The target is a 4-oxalocrotonate tautomerase family enzyme from Hyphomicrobiales.

Target sequence: MTRYVAGGDGLMPLVKLNIRRGRPAELRRKILSAVQSALVETMSVPDADKFQLVNQYDEEDFVHTAAYLDMNYSRDLVMIEIIFIEGRSDEIKKSLIAAISKKIVAATGMNSDDVFLMIQEVNRTNVSFGRGVAQRAA

Starting nanobody sequence: DVQLVESGGGVVQPGGSLRLSCVASGYTGTIYVIGWYRQAPGKEREKVAHITEDGFALYADSAKGRFTISRDESKNTVYLQMNSLRPEDTAAYYCRALVDFGVKFYWGQGTLVTVSS

Every structure and binding outcome here was predicted by computer, and none was measured.

## Mutant 1: D54M + L98M

The first mutant put methionine at two positions in the binder. D54, in CDR2, had formed a salt bridge with the target's K30 while sitting close to the like-charged E26. L98, in CDR3, had only grazed the target's V105 and A106.

The mutant scored below the starting design, which remained the current lead. The prediction could not place it reliably on the target. Methionine would remove any repulsion from E26 but also give up the attraction to K30, which may have been a poor trade, although L98M could have contributed too.

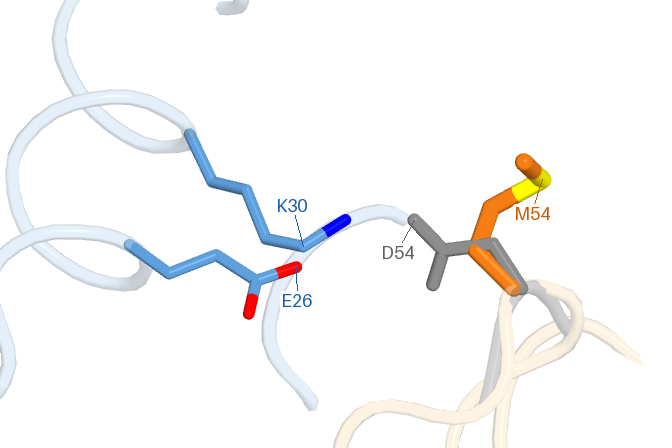
D54M, laid onto the earlier design's pose near target E26 and K30, with the old side chain in gray, the new one in orange and target residues in blue. Only one of the repeated predictions is pictured each time, with dashes for its possible hydrogen bonds; the text counts only contacts that most of the models share.

## Mutant 2: T28D + F105Y

The binder's T28, in CDR1, had no consistent contact with the target. Its F105, in CDR3, lightly touched the target's V105.

The modelled interaction got stronger, and T28D + F105Y became part of the current lead. D28 still had no regular partner, while Y105 brushed both V105 and M110 on the target, and the binder shifted its pose. Tyrosine keeps the aromatic ring and adds a hydroxyl, which may suit a partly exposed edge. Such light contacts do not clearly explain the gain, however, and neither substitution was tested alone.

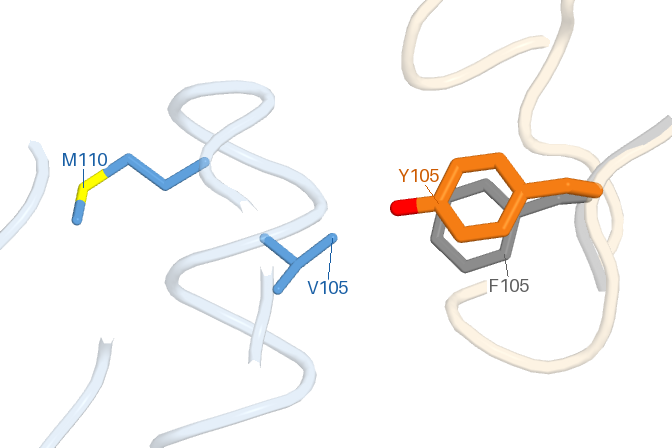
The binder's F105Y substitution beside target V105 and M110.

## Mutant 3: L58E + F101R

Two hydrophobic binder residues were exchanged for charged ones. L58, in CDR2, had skimmed the target's P24, L27 and T108. F101, in CDR3, had rested against K102, K103 and A106 on a target helix.

This mutant was expected to be a much weaker binder than the current lead and was dropped. No dependable binding pose emerged. Arginine would bring positive charge toward the target's lysines, and glutamate would put a charge beside nonpolar side chains. Either could have been costly.

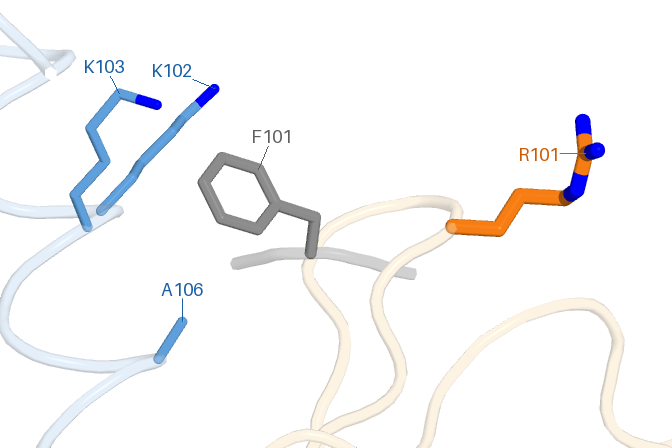
F101R, laid onto the earlier design's pose, with target K102, K103 and A106.

## Mutant 4: A57I + F101R

Here F101R was paired with a substitution at the binder's A57, a CDR2 residue with no lasting target contact. The ring being replaced was again the one lying against the target's K102, K103 and A106.

The pair scored below the current lead and was not kept. I57 made no regular contact, R101 retained only a glancing touch on K102, and the binder's L98 now settled against the target's V105. Arginine probably made a poor replacement for a ring that could lie along the lysines' carbon chains without repelling their charged tips. The milder loss than in mutant 3 also hinted that L58E had done harm there.

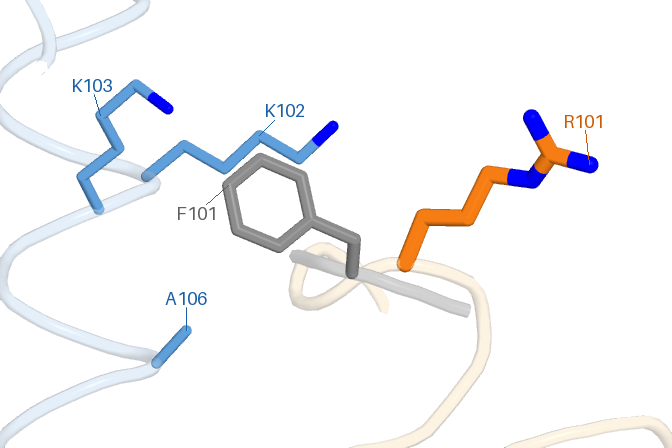
F101R shown with target K102, K103 and A106.

## Mutant 5: L58M + V103F

Both of these binder substitutions kept their positions hydrophobic. L58 had been in light contact with the target's P24, L27 and T108, whereas V103, in CDR3, had no steady partner.

The result was expected to be a stronger binder, so both substitutions joined the current lead. F103 lay against the target's K102, V105 and A106, while the binder's F101 lost its packing on A106. M58 grazed the target's R23, L27, D76 and T108. A plausible reading is that the larger ring at 103 reached a helix surface that valine could not, though its effect was not separated from that of L58M.

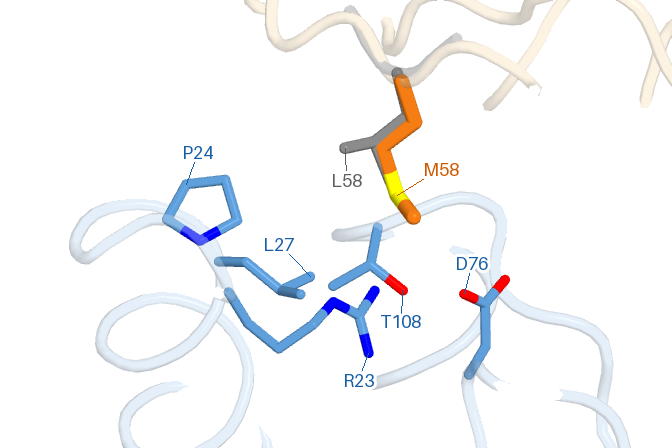
L58M among target R23, P24, L27, D76 and T108.

## Mutant 6: L98F

This single substitution enlarged the binder's L98, which in the current lead only just reached the target's V105.

The modelled interaction got weaker, and leucine stayed. F98 did press against the target's V105 and A106, so the contacts alone do not explain the loss. The binder's F103 already occupied that part of the helix, and another rigid ring may have crowded it or strained CDR3. Closer contact at one residue need not improve the interface as a whole.

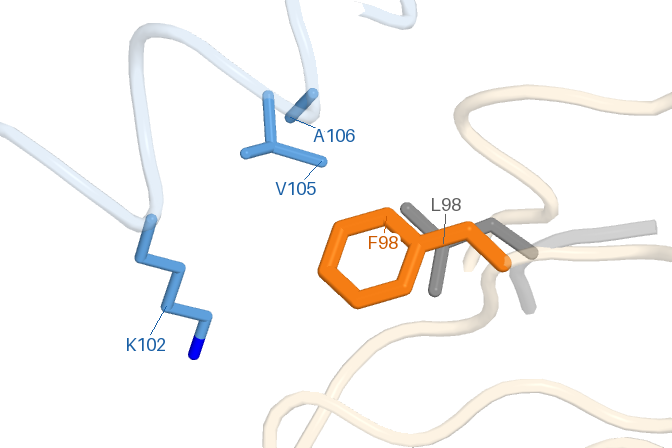
L98F next to target K102, V105 and A106.

## Mutant 7: F56L + F103L

Two of the binder's phenylalanines became leucines. F56, in CDR2, had nestled against the target's E26, L27, K30 and T108, and F103 had covered K102, V105 and A106.

This mutant scored far below the current lead and was set aside. Its position on the target was left uncertain. Leucine is hydrophobic too, but it is smaller and lacks a flat face, so the result suggested that size or shape mattered at one or both sites.

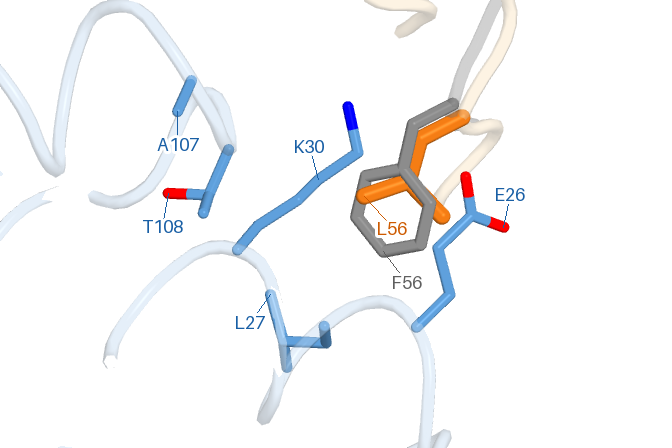
F56L with target E26, L27, K30, A107 and T108.

## Mutant 8: F56Q + M58E

These substitutions made the binder's CDR2 more polar. F56 had bridged the target's E26, L27 and K30 on one helix and T108 on another. M58 had made passing contact with the target's R23, L27, D76 and T108.

A much weaker binder was predicted, and the current lead stood. There was no trustworthy pose from which to read new contacts. Both old side chains had touched the target's L27, and covering a leucine with polar groups would probably cost them hydration while offering little in return.

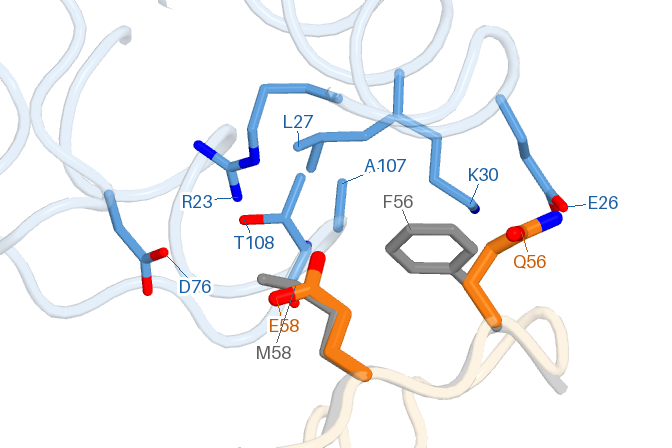
F56Q + M58E, laid onto the earlier design's pose, with target residues including R23, E26, L27, K30, D76 and T108.

## Mutant 9: M58E

M58E was next made alone, leaving the binder's F56 in place. The methionine's contacts with the target's R23, L27, D76 and T108 had all been light.

The modelled interaction got much weaker, so methionine was retained. The mutant had no well-defined pose. Glutamate might in principle have paired with R23, but nearness to the acidic D76 and the nonpolar L27 probably outweighed that. All three mutants carrying E58 suffered large losses, and this one showed that glutamate there was enough to cause one.

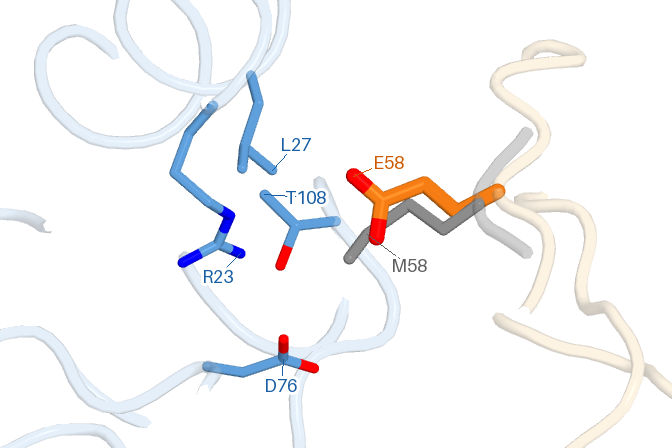
M58E near target R23, L27, D76 and T108.

## Mutant 10: Y32F + T52S

This pair removed a hydroxyl from the binder's Y32, in CDR1, and a methyl group from its T52, in CDR2. Y32 had leaned on the target's A106, and T52 on T108.

Small as the changes were, the mutant scored far below the current lead and was discarded. The prediction did not settle on a binding arrangement. The threonine methyl may have been needed for a snug fit against T108, but a cost from Y32F could not be ruled out.

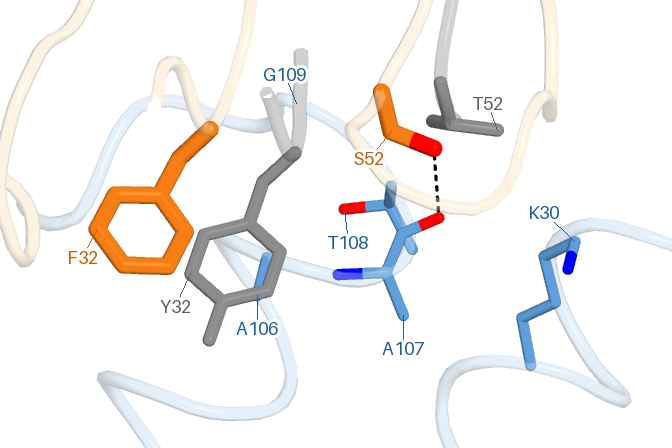
Y32F + T52S with target K30, A106, A107, T108 and G109.

## Mutant 11: F56L + L98M

Two previously tried binder substitutions appeared in a new combination. F56 had sat against the target's E26, L27, K30 and T108, while L98 had faintly contacted V105.

The combination was expected to be a much weaker binder and went no further. It could not be placed with any certainty, even with the binder's F103 intact. Every mutant lacking the ring at 56 had now fallen far behind, which pointed to a need for it, although each had also carried a second substitution.

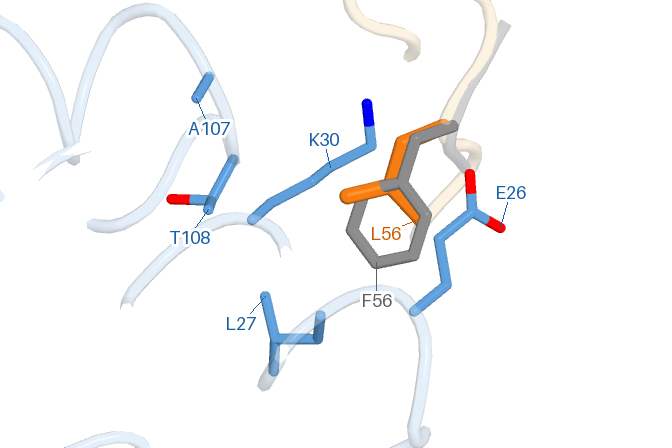
F56L facing target E26, L27, K30, A107 and T108.

## Mutant 12: Y32L

The binder's Y32, which lay against the target's A106, was replaced with the smaller, nonaromatic leucine.

This mutant scored above the current lead and took its place. L32 rested on A106 just as tyrosine had, so no new partner accounted for the gain. A compact, branched side chain may simply have fitted the alanine's methyl group better than a ring did. With nothing else changed, the predicted improvement belonged to Y32L.

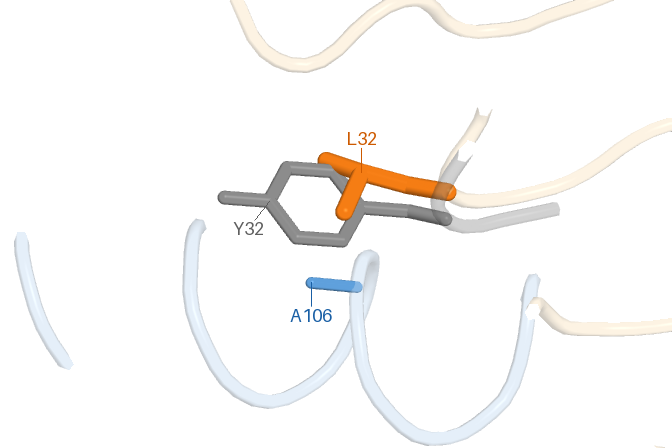
Y32L beside target A106.

## Mutant 13: H50Q + T52F

In the binder's CDR2, H50 had formed a hydrogen bond to the backbone of the target's T108 and lain against G109. Nearby, the binder's T52 had fitted against T108.

The modelled interaction became much weaker, and neither substitution was kept. No convincing pose was found. Glutamine can form hydrogen bonds but may not reproduce the geometry of histidine's ring, and phenylalanine may have been too bulky for the threonine's space. Together with mutant 10, this was consistent with a narrow size preference at 52.

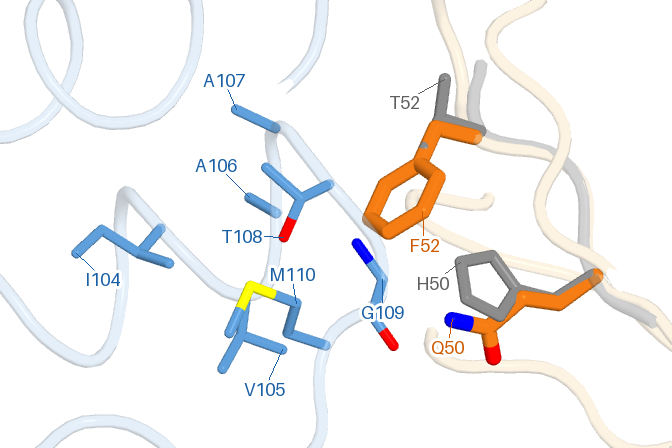
H50Q + T52F, laid onto the earlier design's pose, along target residues I104 to M110.

## Mutant 14: V33T + H50Y

The binder's V33, in CDR1, and H50 had both sat against the target's G109, in the loop just past a helix. H50 had also supplied the hydrogen bond to the backbone of T108.

The mutant landed far below the current lead, which was unchanged. Its binding mode was unresolved. Glycine lets neighbours approach the backbone closely, so the fit here may be unforgiving. Threonine would put a hydroxyl where valine had a methyl, while the longer tyrosine might overshoot the hydrogen bond.

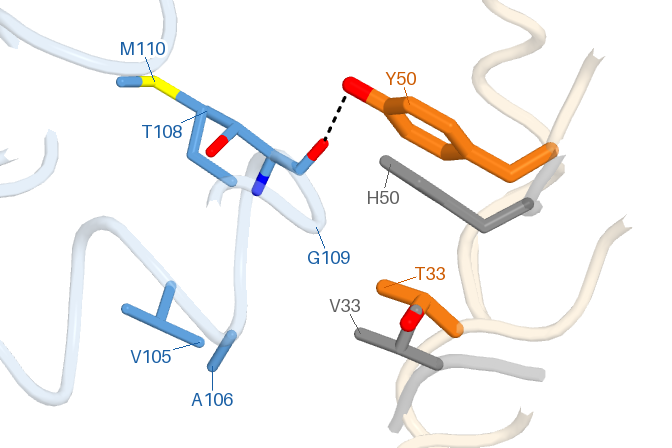
V33T + H50Y with target V105, A106, T108, G109 and M110.

## Mutant 15: H50Q + D54T

These substitutions altered polar contacts made by the binder's CDR2. H50 had hydrogen-bonded to the target's T108 backbone and touched G109, and D54 had formed the salt bridge with K30.

A much weaker binder was again expected, and the mutant was rejected. It yielded no reliable pose. Neutral threonine cannot keep a salt bridge, and glutamine may have disturbed the backbone hydrogen bond, but the loss could not be divided between them.

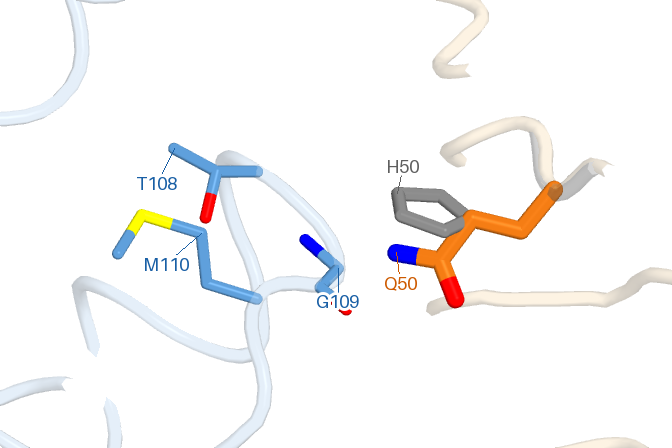
H50Q, laid onto the earlier design's pose, beside target T108, G109 and M110.

## The resulting design

The best design overall was mutant 12, which carried T28D + Y32L + L58M + V103F + F105Y. It was expected to be a much stronger binder than the starting nanobody, and its interface was predicted with moderate confidence.

Final sequence: DVQLVESGGGVVQPGGSLRLSCVASGYDGTILVIGWYRQAPGKEREKVAHITEDGFAMYADSAKGRFTISRDESKNTVYLQMNSLRPEDTAAYYCRALVDFGFKYYWGQGTLVTVSS

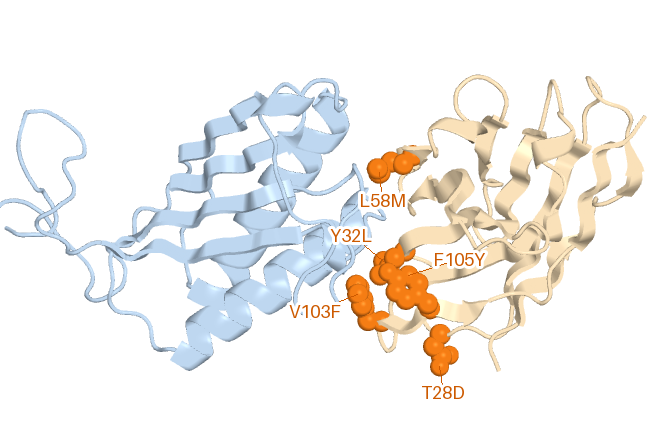
The whole final complex, with the target in pale blue, the binder in pale orange and the side chains that differ from the start as orange spheres.

## What this target wants from a binder

The predictions favored close, largely nonpolar packing along the target from K102 to M110. In the final binder, F103 lay against the target's K102 and V105, L32 against A106, T52 against T108, V33 against G109 and M58 against M110. The preferred side chains were a ring at 103, compact ones at 32, 33 and 52, and an uncharged, hydrophobic one at 58. Of the gains, only leucine at 32 was isolated.

The best-scoring designs also kept the binder's H50 for its hydrogen bond to the target's T108 backbone, an acidic D54 opposite K30, and an aromatic F56 spanning E26, L27, K30 and T108. Those preferences were inferred from paired substitutions, so the weight of each remained uncertain.

The clearest things to avoid in the binder were glutamate at 58 and phenylalanine at 98, each of which weakened predicted binding on its own. With less certainty, the predictions also disfavored arginine at 101 near the target's lysines, leucine in place of the rings at 56 and 103, and changes of size or polarity in the residues fitted around the target's T108 and G109.